Side-chain swaps in a nanobody against a PemK/MazF family toxin

A leucine flanked by two prolines marks a loop on the target, a PemK/MazF family toxin of a type II toxin-antitoxin system from the Terrabacteria group. This loop and its neighboring loops and strands form the site for a 117-residue nanobody.

Target sequence: MVTAATPAHGELWHYLPTIAGREKPSSLGGDRVLIVSRTAANAILPTVLAVPVELTPKMPGLAVPFSDADPLPGLSAVVYRITPVYRPWLQDRIGVVSESTLRQVVGALVGLVAPDTVISPER

Starting binder: EVQLVESGGGLVQPGGSLTLSCAASGFTISNYIMAWYRQAPGKKRELVAYILSSGSTDYMKSVKGRFTISRDNAKNSVYLQMNSLRAEDTAVYYCAAYDHKTSSSYWGQGTLVTVSS

Structure prediction before any mutation:
């Protein structure tokens, strides 16, 4: 059986959990996710790391908004809700976010998981 | 030539209803994400609602329960039913299409909705 194409870093996907053919309510606050794990990892593992993408995030100041260069400007990536997503529940690719938006998302993730020690500027 | 043409805008009293239509030509909407945006004077354009090719929908918080987006692929058209209209719904409304295969987008020229006594 040929499996679906590997989700790539920076892709926006429709995400729909199903059990026995029934849709389950998404705990992610919607049915879109932005893939943030690297494409090489996604090809090997049964899950990908993704952030929810929402129209009306609960804390908009903590979300990265999409720009006019992204699919569906007005959506926002809710970075602090990063979660593993079971790869077969990714339904359709919606599009690819811009490099600028993706850098902002990755930067926000690094800020959340950086060591508690003092972060020194690179030299 | 690819076009999205909005219609159905106008003047309506608070609490009233309007239906906006968006007719597409030059492409078939069936594989597109269709969306409505609005822009009030002096404000940023905002995403109001969208509908995926699968039929799944989402809405901005302030319109949820009052507005309904729908698509009719046979008529190559998208609609926005707006009920219980408020003064803050006054804006130019734009239809947009996003092709998830090519990451291409198309935009209409807009239709004005004015909610006023």
């Amino acid at each position: 059986m040929v499996t679906a194409a590997t989700p790539a870093h920076g892709e926006l996907w429709h995400y729909l959990p199903t059990i026995a053919g029934r849709e389950k309510p998404s705990s992610l606050g919607g049915d879109r996710v932005l893939i943030v794990s690297r494409t090489a990892a996604n090809a090997i593992l049964p899950t990908v790391l993704a952030v929810p993408v929402e129209l009306t995030p609960k804390m908009p100041g903590l979300a990265v908004p999409f720009s006019d260069a992204d699919p569906l400007p007005g959506l926002s990536a809710v970075v602090y809700r990063i979660t593993p997503v079971y790869r077969p529940w990714l339904q359709d690719r919606i599009g690819v976010v811009s490099e600028s938006t993706l850098r902002q998302v990755v930067g926000a993730l690094v800020g959340l998981v950086a060591p508690d020690t003092v972060i020194s500027p690179e030299r | 030539e690819v076009q999205l043409v909005e219609s159905g805008g106008g003047l309506v009293q608070p609490g009233g209803s309007l239906t906006l239509s968006c007719a597409a030509s030059g492409f078939t909407i069936s594989n597109y994400i269709m969306a409505w945006y609005r822009q009030a004077p002096g404000k940023k354009r905002e995403l109001v609602a969208y509908i995926l090719s699968s039929g799944s929908t989402d809405y901005m918080k302030s319109v949820k329960g009052r507005f309904t987006i729908s698509r009719d692929n046979a008529k190559n058209s998208v609609y926005l039913q707006m009920n219980s209209l408020r003064a803050e719904d006054t804006a130019v409304y734009y239809c947009a299409a996003y092709d998830h295969k090519t990451s291409s987008s198309y935009w209409g020229q807009g239709t004005l909705v004015t909610v006023s006594s």

All structures and binding changes here are computed, not measured in the lab. Numbering is sequential along each chain and follows no antibody scheme. Each candidate is made from, and compared with, the current lead, initially the starting binder.

The first swap, Tyr50Ser, removes a ring in the binder's CDR2 loop that rests against target Arg32 and Leu72. The binder ends up binding far worse in the prediction. No reliable pose emerges, but serine is plausibly too small to cover the same surface.

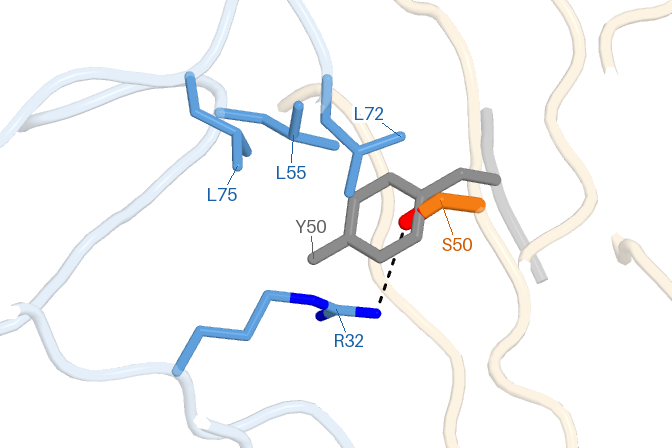
Tyr50Ser, with the old side chain gray, the new one orange, and target Arg32, Leu55, Leu72 and Leu75 blue. Dashes in these pictures mark polar contacts in a single prediction; only those that persist from model to model count as bonds in the text.

Tyr50Asn offers Arg32 and Leu72 a polar amide in place of that ring. The result is a far looser predicted binder than the current lead. Its placement is also uncertain, so the loss of aromatic surface is only a likely explanation.

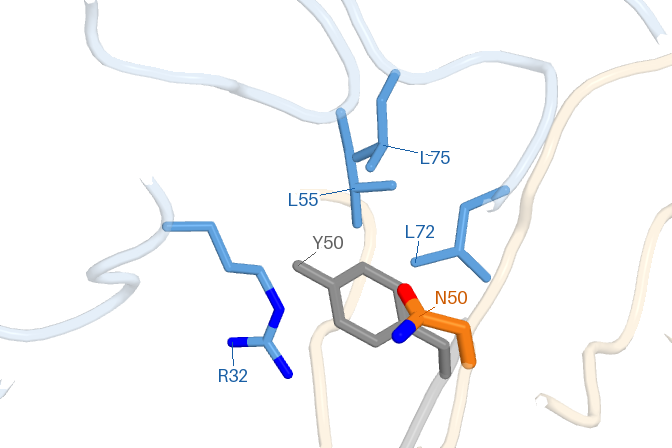
Tyr50Asn near target Arg32, Leu55, Leu72 and Leu75.

Ile33Asp/Ser56Gly changes a CDR1 isoleucine lying against target Leu72 and Ile94, and a CDR2 serine that grazes target His14. Given these swaps, the candidate is expected to fall far short of the current lead. It finds no dependable pose. A charge beside hydrophobic residues is probably costly, though the glycine may contribute too.

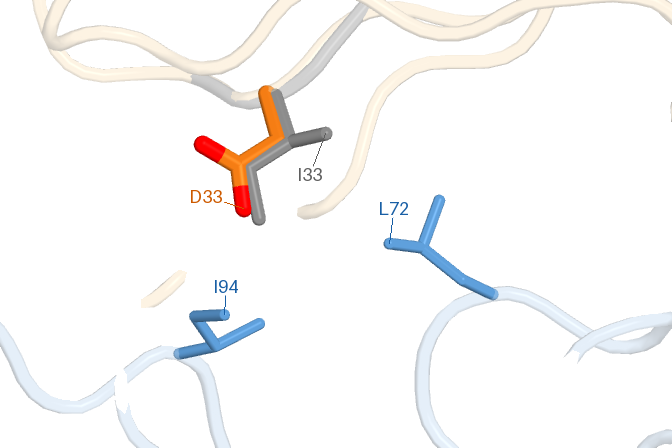
Ile33Asp, laid onto the earlier design's pose, with target Leu72 and Ile94.

Ser56Arg puts a long, positive side chain where serine only brushes target His14. It leaves the modelled hold tighter, and this candidate becomes the current lead. Arg56 lies against target His14 and Asp92 and forms a salt bridge with the aspartate. Its reach and charge probably both help.

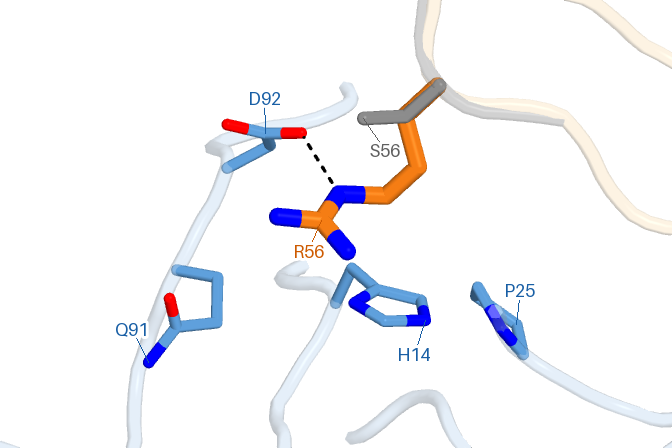
Ser56Arg, with the old binder laid onto the new pose, near target His14, Gln91 and Asp92.

His100Pro/Lys101Asp alters CDR3, where the histidine skims target Arg93, Ile94 and Gly95 and the lysine has no consistent partner. The pair helps predicted binding and is carried forward. The backbone of Pro100 hydrogen-bonds to Arg93, and Asp101 makes a salt bridge with it, although binder Arg56 and Tyr98 lose some packing. Reversing the charge beside an arginine makes chemical sense, and proline may steady the loop, but their effects cannot be separated.

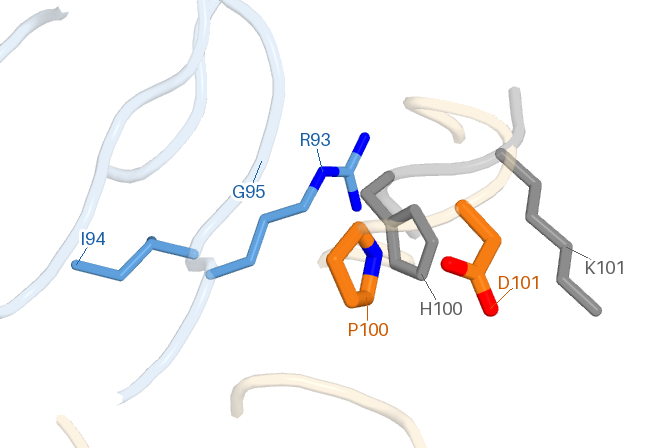
His100Pro/Lys101Asp beside target Arg93, Ile94 and Gly95.

Tyr50Leu replaces a tyrosine that now hydrogen-bonds to target Arg32 while pressing against it and Leu72. The binder comes out far worse in computed binding, so tyrosine stays. Leu50 still meets Leu72 but loses Arg32, while binder Arg56 gains a hydrogen bond to target Gln91. Hydrophobicity alone seems insufficient here: tyrosine also supplies a flat face and a distant hydroxyl.

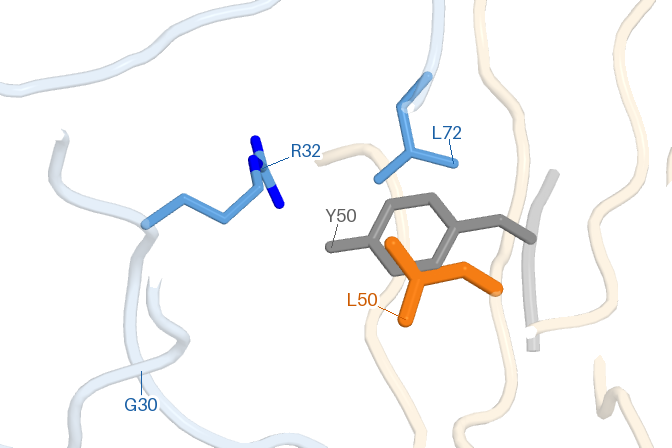
Tyr50Leu with target Gly30, Arg32 and Leu72.

Next is Tyr98Asp, at a CDR3 position whose ring leans on target Pro71. The resulting binder is predicted to be looser than the current lead. Asp98 hydrogen-bonds to the backbone of target Leu72, and binder Ile33 and Tyr50 gain contacts, but Pro100 loses its bond to target Arg93. A negative charge probably sits poorly by a target loop carrying Asp68 and Asp70, even with a new hydrogen bond.

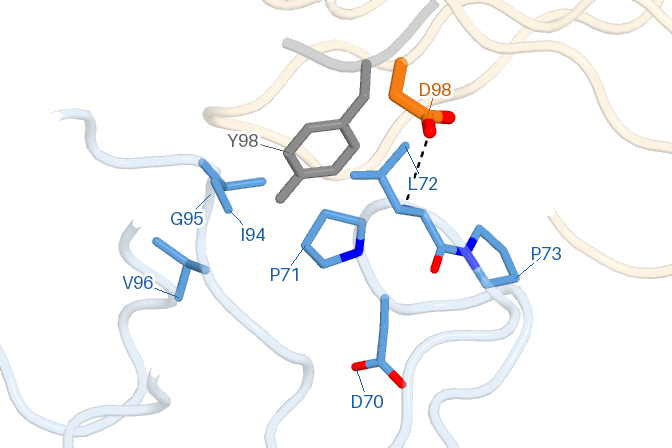
Tyr98Asp with target Asp70 through Pro73 and Ile94 through Val96.

Ser105Pro changes a CDR3 serine that has no lasting contact with the target. With this swap, the candidate is expected to fall short of the current lead. Pro105 makes only glancing contact with target Asp68, which does not explain the loss. Proline may restrict the backbone unfavorably here.

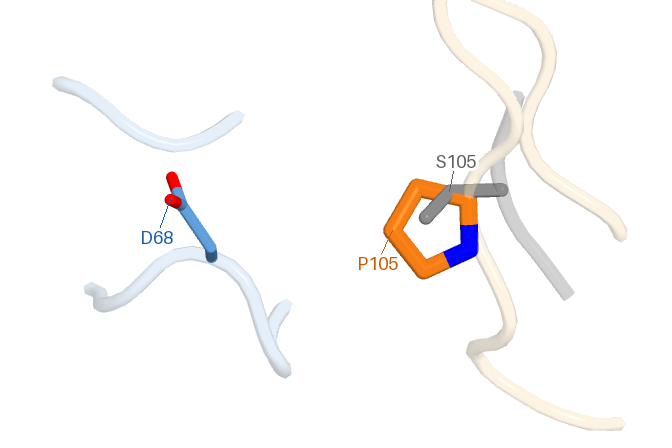
Ser105Pro near target Asp68.

Tyr98Arg exchanges the ring on target Pro71 for a flexible, positive side chain. The predicted hold becomes tighter, and the swap is kept. Arg98 lies along target Pro71 and Pro73 and hydrogen-bonds to the backbone of Asp68, Asp70 and Pro71. Among other shifts, binder Tyr50 engages target His14, while Pro100 gives up its bond to target Arg93. Arginine likely suits this acidic loop through both its charge and its ability to donate hydrogen bonds to backbone carbonyls.

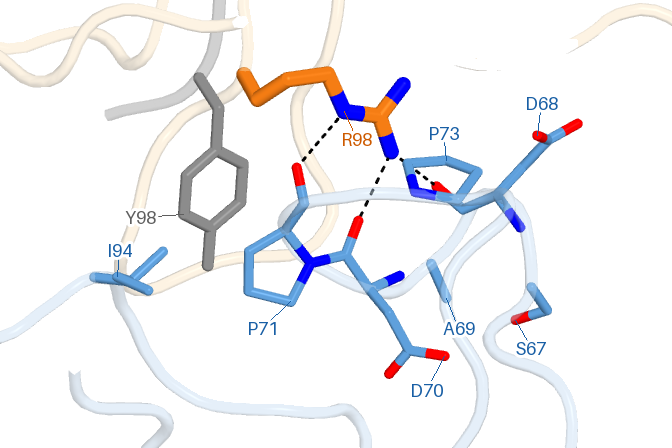
Tyr98Arg with target Asp68, Asp70, Pro71 and Pro73.

Ile33Thr shortens a side chain now nestled against target Pro71 and Ile94 and gives it a hydroxyl. This hurts computed binding badly. Thr33 scarcely reaches target Leu72 and Ile94, and a new hydrogen bond from binder Ser103 to the backbone of target Ala69 does not compensate. Threonine branches as isoleucine does, so the missing ingredient is probably hydrophobic bulk.

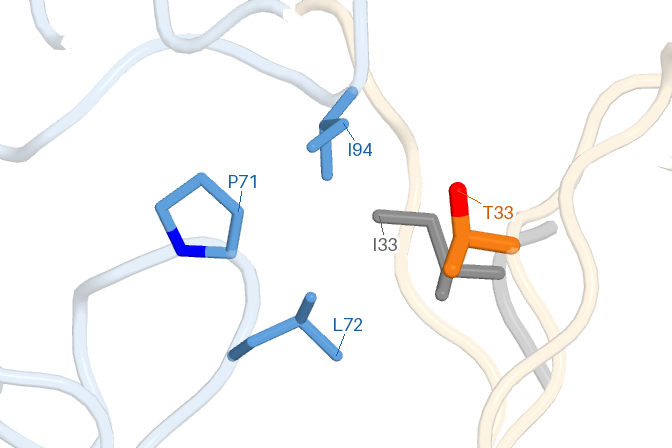
Ile33Thr with target Pro71, Leu72 and Ile94.

Arg98Asp/Asp101Gln reverses the charge facing the target loop from Asp68 to Pro73 and neutralizes the salt-bridge partner of target Arg93. The binder ends up with far worse predicted binding, and its pose is too uncertain to read. Giving up both charge matches is a reasonable explanation, though the share of each is unknown.

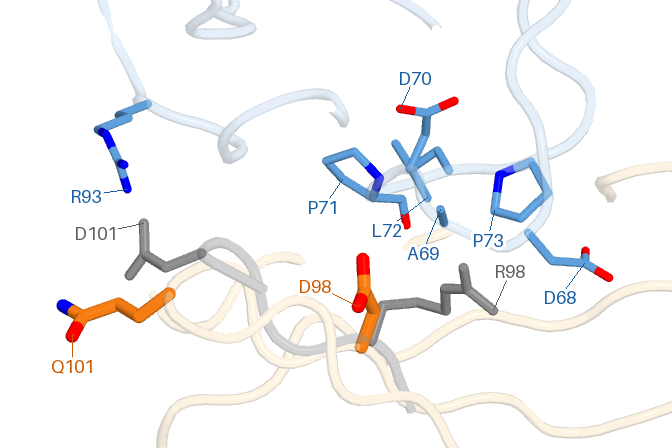
Arg98Asp/Asp101Gln, laid onto the earlier design's pose, with target Asp68 through Pro73 and Arg93.

Arg98Lys/Ser105Arg replaces the arginine bonded to that loop's backbone, along with a serine that now just brushes target Asp68. The result is a tighter modelled binder, which becomes the current lead. Lys98 stays against target Pro71, while Arg105 takes over the backbone hydrogen bonds to Asp68, Asp70 and Pro71. Arg105 also rests on target Pro73 and forms a salt bridge with Asp68, to which binder Trp107 now hydrogen-bonds. The pair seems to preserve the backbone grip while bringing more positive charge to the loop.

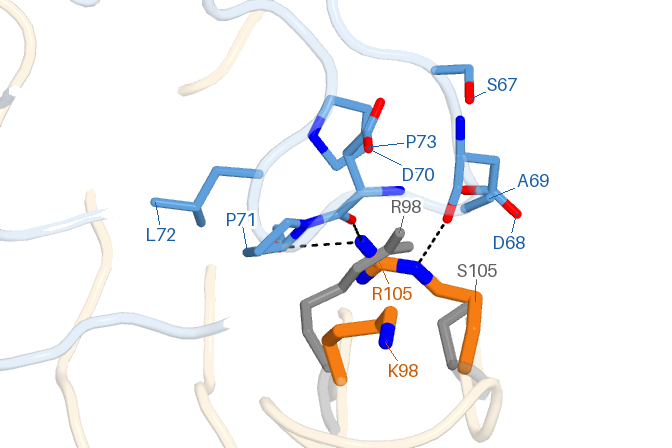
Arg98Lys/Ser105Arg along target Ser67 through Pro73.

Tyr50Asn returns in this new setting, where the tyrosine hydrogen-bonds to target His14 and Arg32 and sits against His14 and Leu72. Given this swap, the candidate is expected to bind far less well than the current lead. Asn50 hardly meets Leu72, and binder framework residues Tyr37 and Leu47 lose target Pro73 and Leu75, respectively. The ring may therefore help seat the surrounding interface too.

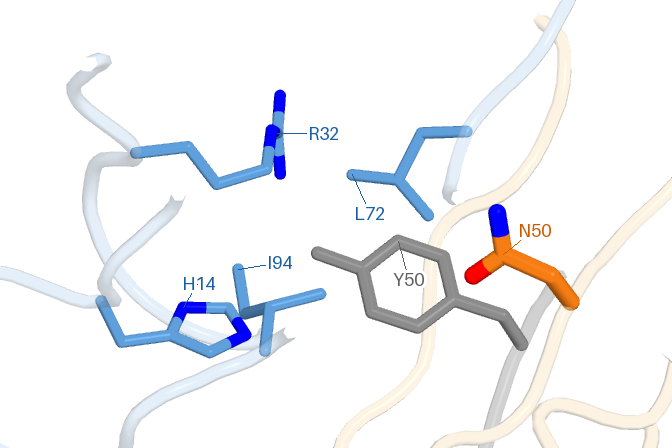
Tyr50Asn with target His14, Arg32, Leu72 and Ile94.

Tyr50Ile/Arg56Trp changes that same tyrosine together with the arginine spanning target His14 and Asp92. It leaves the computed hold far looser, with no trustworthy pose. Isoleucine lacks the ring and hydroxyl, and tryptophan cannot form a salt bridge, so either or both could be responsible.

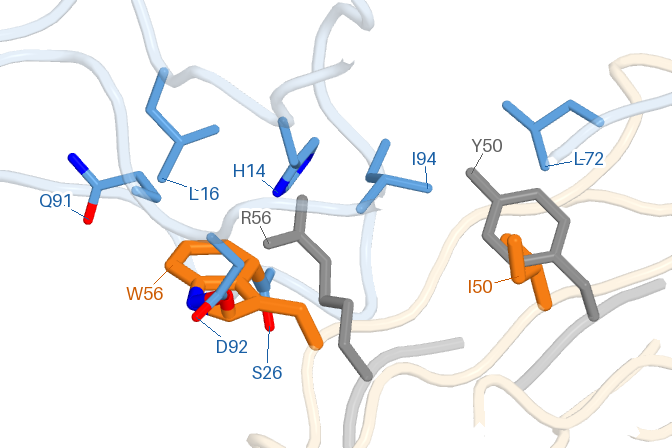
Tyr50Ile/Arg56Trp near target His14, Leu72, Asp92 and Ile94.

Lys98Ile puts a neutral, branched side chain where lysine meets target Pro71. The swap hurts predicted binding. Ile98 still touches Pro71, and binder Ser103 gains backbone hydrogen bonds to the target loop, but binder Ile33, Arg56 and Arg105 each lose some contact. Taken with the tyrosine, aspartate and arginine variants, this suggests that position 98 benefits from positive charge even without a direct salt bridge.

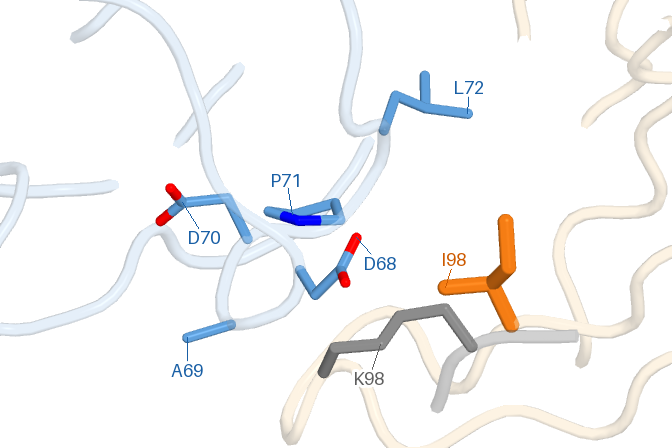
Lys98Ile beside target Asp68 through Leu72.

Arg56Ser/Asp58Pro removes two CDR2 charges. Arg56 engages target His14 and Asp92, while Asp58 pairs with target Arg32, touches Gly29 and hydrogen-bonds to the backbone of Gly30. The binder ends up binding far worse in the model, and the current lead stands. Ser56 hydrogen-bonds to Asp92 and Pro58 meets His14, but the salt bridges at these positions are gone, as is the bond from binder Ser54 to Asp92. The neutral contacts are probably poor substitutes, although neither swap can be blamed alone.

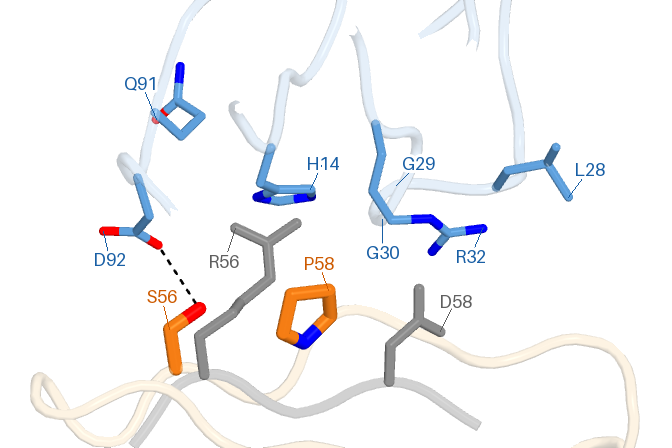
Arg56Ser/Asp58Pro with target His14, Gly29, Gly30, Arg32 and Asp92.

The best design overall is thus the lead established by Arg98Lys/Ser105Arg. It differs from the start by Ser56Arg/Tyr98Lys/His100Pro/Lys101Asp/Ser105Arg and is predicted to bind far better, with a confidently modelled interface.

Final binder: EVQLVESGGGLVQPGGSLTLSCAASGFTISNYIMAWYRQAPGKKRELVAYILSSGRTDYMKSVKGRFTISRDNAKNSVYLQMNSLRAEDTAVYYCAAKDPDTSSRYWGQGTLVTVSS

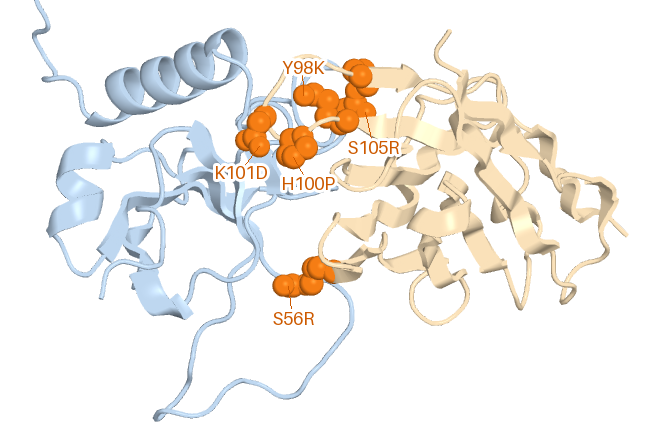
The whole final complex, with the target pale blue, the binder pale orange, and side chains that differ from the start as orange spheres.

For this target, the predictions favor a hydrophobic and aromatic center surrounded by matched charges. In the center, binder Ile33 supplies nonpolar bulk against target Pro71 and Ile94, and Tyr50 offers a ring and hydroxyl to target His14, Arg32 and Leu72. Binder Tyr37 and Leu47 extend this surface, though neither is varied here.

Around the center, the favored binder has Arg56 facing target Asp92, Asp58 facing target Arg32, and Asp101 facing target Arg93, with Pro100 bonded backbone to backbone with target Val96. The target's acidic loop is best served by positive side chains, Lys98 and Arg105. Support for Asp58, Pro100, Asp101 and Arg105 comes from paired swaps, so their individual worth is less certain. The predictions argue against small or polar residues at 33, nonaromatic residues at 50, aspartate or isoleucine at 98, proline at 105, and swaps that give up the surrounding salt bridges.